# Minibinder against a Tc1-like transposase domain from Oopsacas minuta

The target is a Tc1-like transposase DDE domain-containing protein from the glass sponge Oopsacas minuta; the chain used may be one domain of it. Transposases of this family move DNA segments from one genome location to another. The binder is a 63-residue minibinder.

Target sequence: MEWCKRMRGQNWSKVFFTDECSIWINSGKIHVWTKKGQPINLPTFKHPSKLHIWGGISVMGKTNLKVFTENFNQERYKTVLNECLIQEANALYGNQWVLQEDNSPIHTGNAAKAWKQEFVPHQIDWPSNSPDLNPIENLWAVLKKRFTSSNELKEAILEIWNTFDPEFLKPFCLSMDKRIRLCIKGGGKKINY

Starting binder: MSEFLRKFREKYKEYLDNQEKFVEKFKEYVKEHNNPEYDEVDALTLILEHRVDKILKKRGLDQ

Co-folded model of the target and the binder:
């Protein structure tokens, strides 16, 4: 609530709204066929297939998209920011851009924090447990409704990401004024937007 | 999906591949029905759903 009141009239035009997204692929669980009257158990297991995505959007453009299957940690996060965000954001905004990220321990850990202090020109503090305020969640919600094989899903996701131009992204990013107004109207509870 | 958005998408589905026109029609439709809670983000979300469906279908990944 207090965060939303402070952010009324904030300029959102140079903010990169970032987030992680996980997409569950149809499971690789073993489906066993059984003979009538006799159980057959096949021992082959795979972990449930899960695709992780990291990306960011802004009024003037987007980050590169990182698609991966490994578990995320502070060192991987630093690598993702370095590979996918820094050059794109600097090219679009010089040293004027602002990083938005949630308060995940991966983001706030000492290694990631020290690196961001050196390479990220500005950050905005984000309220805890507030994915409803992040406009990139609207884009992730559309992607999460689909289940496909991991090989083809990665290429499809990259193709979808490449359709995002500034005219498409700008209204999502500038919707922050409405999201903040709705948050204040609702007394700080999660917004439906 | 709300009934409002579903009806709009069905009525104007021929414009889903033309972002500017689809958004223009959406703004007119919101005004005609006095439904100001809906905005351009809703129209762009419908466009994104269409882009995803097209790309998945093209790749043989649709369900």
């Amino acid at each position: 609530m207090e965060w939303c009141k402070r952010m009324r009239g904030q300029n959102w035009s140079k903010v990169f709204f970032t987030d992680e997204c996980s997409i569950w692929i149809n499971s690789g669980k073993i489906h066993v066929w059984t003979k009538k009257g006799q159980p057959i158990n096949l021992p082959t297991f795979k972990h449930p297939s899960k695709l992780h995505i990291w990306g960011g959007i802004s009024v003037m453009g987007k980050t590169n998209l990182k698609v991966f299957t490994e578990n995320f940690n502070q060192e991987r996060y630093k690598t993702v920011l370095n590979e996918c965000l820094i050059q794109e954001a600097n090219a679009l905004y010089g040293n004027q851009w602002v990083l938005q990220e949630d308060n995940s321990p991966i983001h706030t850990g000492n290694a990631a924090k020290a690196w961001k202090q050196e390479f990220v020109p500005h950050q905005i503090d984000w309220p805890s447990n507030s994915p409803d305020l992040n406009p990139i969640e609207n884009l992730w919600a559309v992607l999460k409704k689909r289940f496909t094989s991991s090989n083809e899903l990665k290429e499809a996701i990259l193709e979808i990401w490449n359709t995002f131009d500034p005219e498409f992204l700008k209204p999502f990013c500038l919707s922050m004024d409405k999201r903040i107004r709705l948050c204040i109207k609702g007394g700080g509870k999660k917004i439906n937007y | 999906m709300s009934e409002f958005l579903r009806k709009f998408r069905e009525k104007y589905k021929e414009y889903l591949d033309n972002q500017e026109k689809f958004v223009e029609k959406f703004k007119e439709y919101v005004k005609e029905h006095n439904n100001p809670e809906y905005d351009e983000v809703d129209a762009l979300t419908l466009i994104l759903e269409h882009r995803v469906d097209k790309i998945l279908k093209k790749r043989g990944l649709d369900q």

The site is a largely helical surface. Its greasy part is formed by target residues L139, V142, I160, F164, F168, P171 and F172. Around it lie charged groups: R146, E152, E155 and E159 on one side, K178 on another, with Y193 close by. The binder covers this surface mostly with its helix 3, helped by Q19 on helix 2 and by E37 and D39 in the loop before helix 3.

Every structure and every binding effect described here was computed, not measured in a lab. Each design below was compared with the running best, which at first was the starting binder.

Design 1. R59Y and Q63R in the binder: predicted to leave binding to the target as is, so the starting binder stayed the running best. R59, near the end of helix 3, had paired its charge with target E159 and packed on E155 and A156. Y59 kept the packing, added E152, and held E159 by an H-bond instead. That bond may have made up for the lost charge pair. In the tail, Q63 had hardly met the target, and R63 ended up near R146, a like charge.

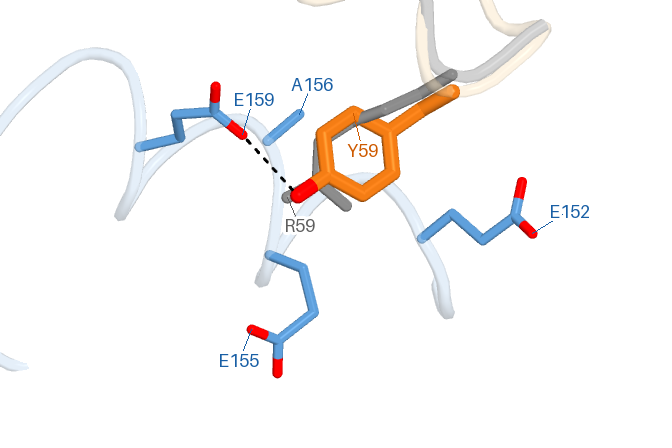
R59Y in the binder, with the old side chain in gray, the new one in orange and target residues E152, E155, A156 and E159 in blue. Each close-up shows one of several predicted models, with close polar atoms joined by dashes; the text goes by what most predictions agree on, which may be fewer bonds.

Design 2. Carrying L44K, the binder was predicted to bind like the running best, which did not change. L44, on helix 3, had packed on target F168, P171 and F172. K44 still lay against all three, and its side chain added an H-bond to the backbone of E167. Binder Q19 also gained contacts with D165, E167 and F168. Lysine's long carbon chain probably let it replace leucine here without losing the greasy contacts.

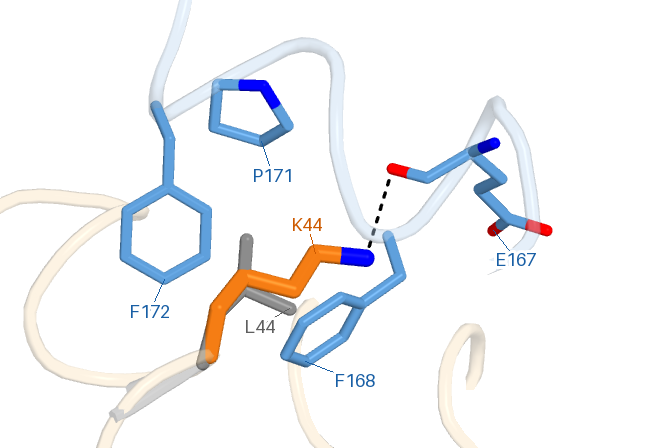
L44K in the binder, beside target residues E167, F168, P171 and F172.

Design 3. So, the L44D and L48A variant versus the running best: it was predicted to bind far weaker, and the swaps were dropped. D44 lost F168, and A48 kept only V142 and F168 of the four residues L48 had packed on (L139, V142, F164, F168). E37, E40 and V41 also lost contacts. The likely cause is less greasy surface against a greasy patch, but the pair doesn't show which swap cost more.

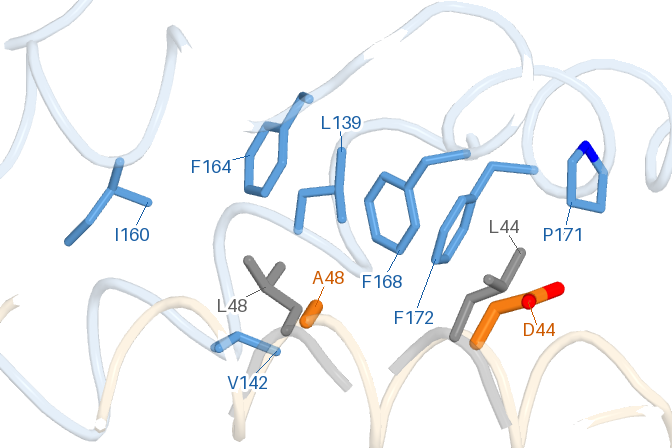
L44D and L48A in the binder, beside target residues L139, V142, I160, F164, F168, P171 and F172.

Design 4. Variant L56K on the binder; predicted affinity increased relative to the running best, and L56K was carried forward. L56, on helix 3, had only packed on target R146. K56 packed on R146 and F147, and its side chain made an H-bond to the backbone of R146. Leucine's side chain cannot make such a bond, which may explain the gain, even with two positive charges close together.

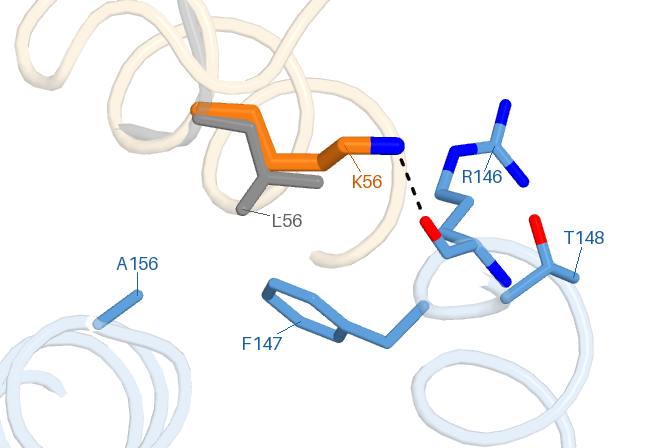
L56K in the binder, beside target residues R146, F147, T148 and A156.

Design 5. V41W in the binder: predicted to weaken binding to the target, so the running best stayed. V41, at the start of helix 3, had packed on target F172 and Y193. W41 touched more, adding P171, S175 and K178, but neighboring D39 lost its H-bond and packing with Y193. The large ring may have crowded D39 out, costing more than the new contacts gave.

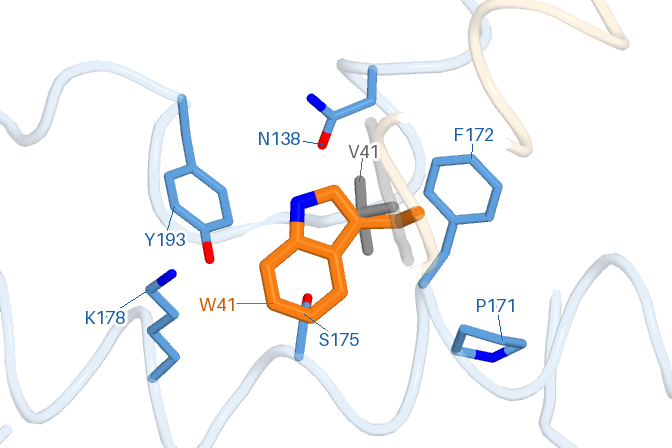
V41W in the binder, beside target residues N138, P171, F172, S175, K178 and Y193.

Design 6. Carrying I55V, the binder was predicted to bind like the running best, which was kept. I55, on helix 3, had packed on target A156, E159 and I160, and V55 packed on the same three. K56 lost its packing on R146. Valine is only slightly smaller than isoleucine, which fits the small effect.

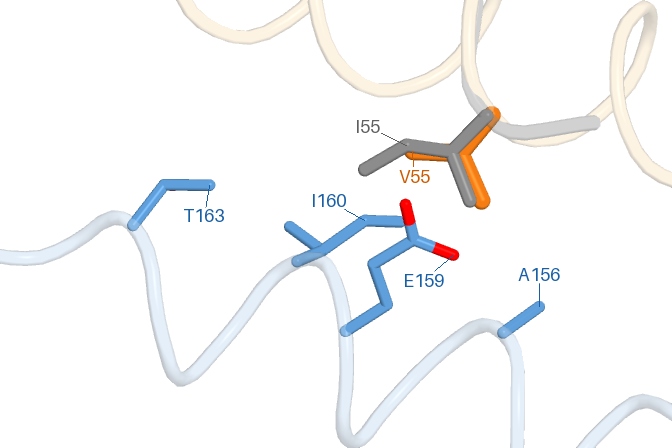
I55V in the binder, beside target residues A156, E159, I160 and T163.

Design 7. So, the E20K and I55V variant versus the running best: the two were predicted to bind the same, and neither swap was kept. Residue 20, on helix 2, had no steady target contact as glutamate or as lysine, so little change would be expected from it. V55 again held A156, E159 and I160. L48 lost F168, and D53 lost its packing on R146, with no visible penalty.

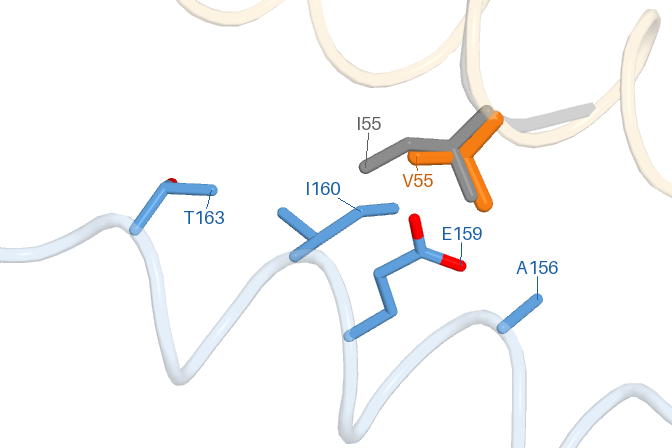
I55V, from the design that also carried E20K, beside target residues A156, E159, I160 and T163.

Design 8. Variant L44V and I55T on the binder; predicted affinity matched to the running best, which remained in place. V44 still packed on target F168, P171 and F172, and T55 on A156, E159 and I160. Both new side chains are smaller, and threonine is more polar, yet each kept its predecessor's partners, which may be why little changed.

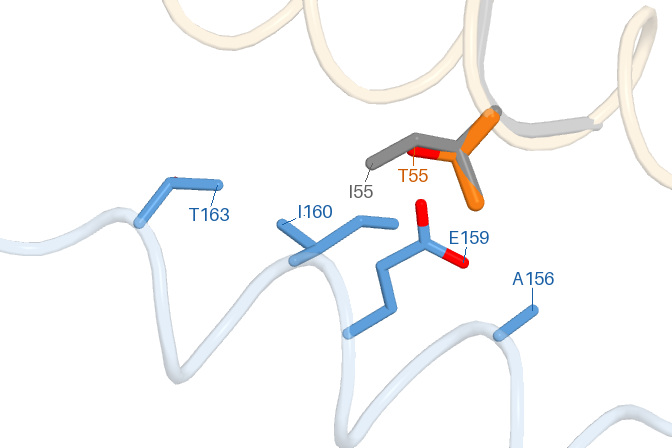
I55T, from the design that also carried L44V, beside target residues A156, E159, I160 and T163.

Design 9. R59K in the binder: predicted to leave binding to the target as is, with no change of running best. R59 had formed salt bridges with both E152 and E159 of the target. K59 kept only the one with E159, along with packing on E155 and A156. A positive charge facing E159 may be most of what this position needs.

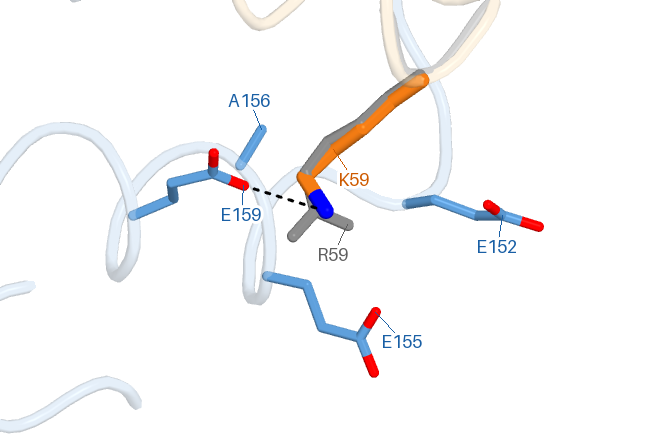
R59K in the binder, beside target residues E152, E155, A156 and E159.

Design 10. Carrying L48Y, the binder was predicted to bind worse than the running best, and the swap was dropped. Y48 kept all of L48's partners (L139, V142, F164, F168), and added I160 and an H-bond to the backbone of L139. Meanwhile, binder R51 lost an H-bond to T163 and its packing on T163 and F168. The bulkier side chain probably disturbed R51.

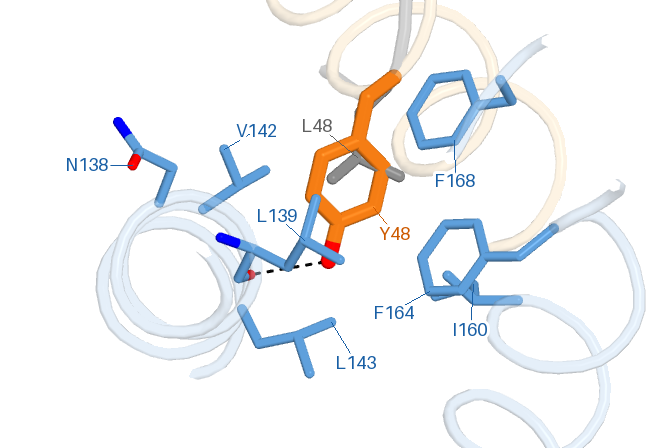
L48Y in the binder, beside target residues N138, L139, V142, L143, I160, F164 and F168.

Design 11. So, the E40V and L44R variant versus the running best: it was predicted to bind weaker, and was not carried forward. V40 packed on target P171 as E40 had. R44 kept F168, P171 and F172 and gained an H-bond to the backbone of E167. These contacts don't explain the loss, and the pair doesn't show which swap caused it.

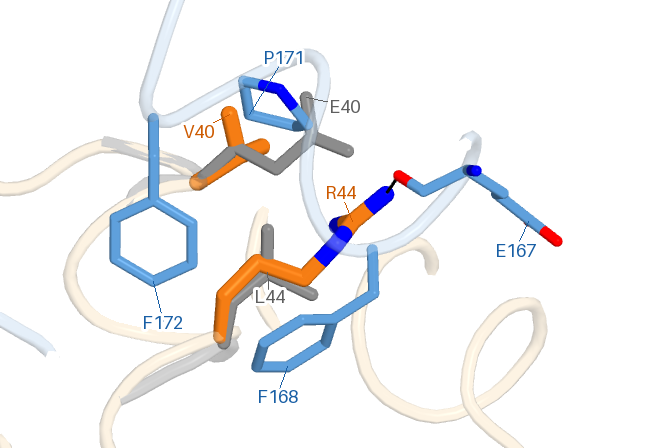
E40V and L44R in the binder, beside target residues E167, F168, P171 and F172.

Design 12. Variant V52I and I55V on the binder; predicted affinity increased relative to the running best, and both swaps were carried forward. V52, on helix 3, had packed on target R146, F147 and I160. I52 kept these and reached V142 and L143, while V55 held its usual three partners. I55V alone had made no difference in design 6, so the larger side chain at 52 is the likelier source, though V52I was never tried alone.

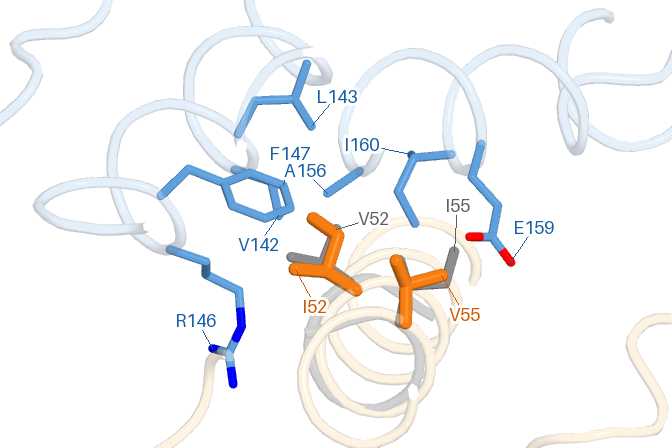
V52I and I55V in the binder, beside target residues V142, L143, R146, F147, A156, E159 and I160.

Design 13. L44K and D62P in the binder: predicted to strengthen binding to the target, making this the new running best. K44 again packed on F168, P171 and F172 and bonded to the backbone of E167, and Q19 again gained D165, E167 and F168. I52 lost V142 and L143. Residue 62, in the tail, had no steady target contact before or after. L44K alone had been level in design 2, on an earlier background, so the gain can't be assigned to either swap.

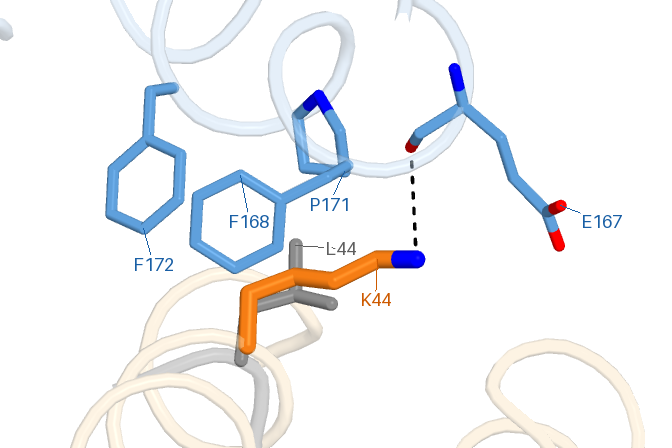
L44K, from the design that also carried D62P, beside target residues E167, F168, P171 and F172.

Design 14. Carrying R59K and P62Y, the binder was predicted to bind worse than the running best, which stayed. K59 lost the salt bridge with target E152 and kept the one with E159. Y62, like P62, had no steady target contact. R59K alone had been level in design 9, which hints at P62Y, but the background had changed since, and the contacts don't settle it.

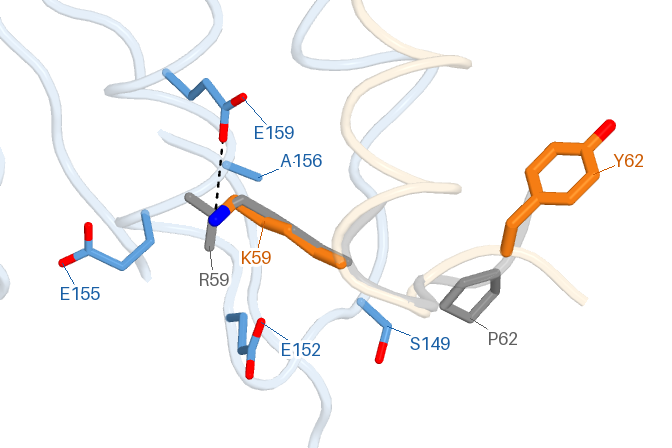
R59K and P62Y in the binder, beside target residues S149, E152, E155, A156 and E159.

Design 15. So, the E40R and V41F variant versus the running best: it was predicted to bind far weaker, and was rejected. R40 still packed on target P171. F41 kept F172 and Y193 but exchanged P171 for N138, and D39 lost its H-bond and packing with Y193, as it had with V41W. A bulky ring at 41 may again be to blame, though the charge reversal at 40 could also have contributed.

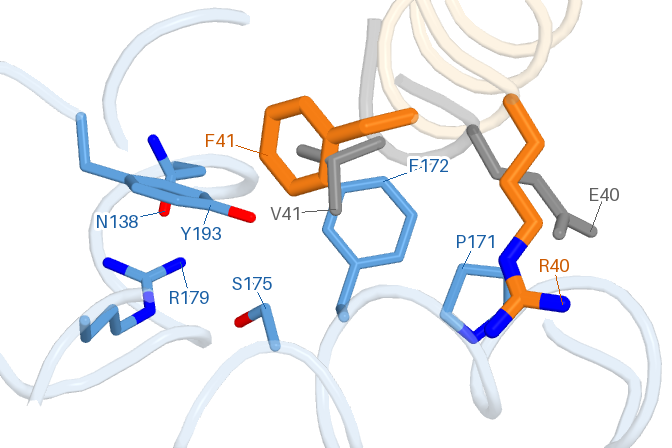
E40R and V41F in the binder, beside target residues N138, P171, F172, S175, R179 and Y193.

The overall best was therefore design 13, which carried L44K, V52I, I55V, L56K and D62P. It was predicted to bind far better than the starting binder.

Final binder: MSEFLRKFREKYKEYLDNQEKFVEKFKEYVKEHNNPEYDEVDAKTLILEHRIDKVKKKRGLPQ

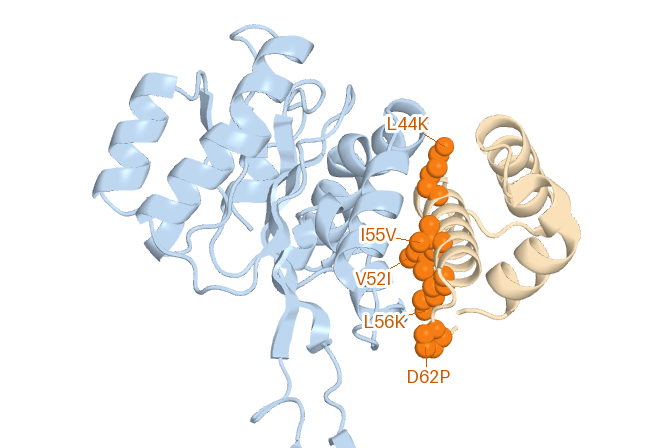
The whole final complex, with the target in pale blue, the binder in pale orange and the side chains that differ from the start as orange spheres.

What this target wants from a binder

The predictions favor a helix with a greasy face and a charged rim. At 48, leucine suited the patch of L139, V142, F164 and F168: tyrosine did worse, and alanine appeared only in a pair that fell far behind. At 52, isoleucine looked better than valine, though it was tested only alongside I55V. Position 55 was tolerant, with isoleucine, valine and threonine all holding the same partners.

At the edges, long side chains that combine carbon chain and charge did well. Lysine at 56 was the one clear single-swap gain. Lysine at 44 was level alone and part of a winning pair, while aspartate and arginine there appeared only in losing pairs. At 59, a partner for E159 seemed to be enough, whether arginine, lysine or tyrosine.

The main thing to avoid is a bulky ring at 41, where valine left room for D39 to hold Y193 and K178. Changes at E40 appeared only in losing pairs, so keeping glutamate is the cautious choice. At 62, proline came with a gain and tyrosine with a loss, for reasons the contacts don't show. Q19, E37, D39, R51, D53 and K58 also held the final interface, but none was varied, so how much each matters remains open.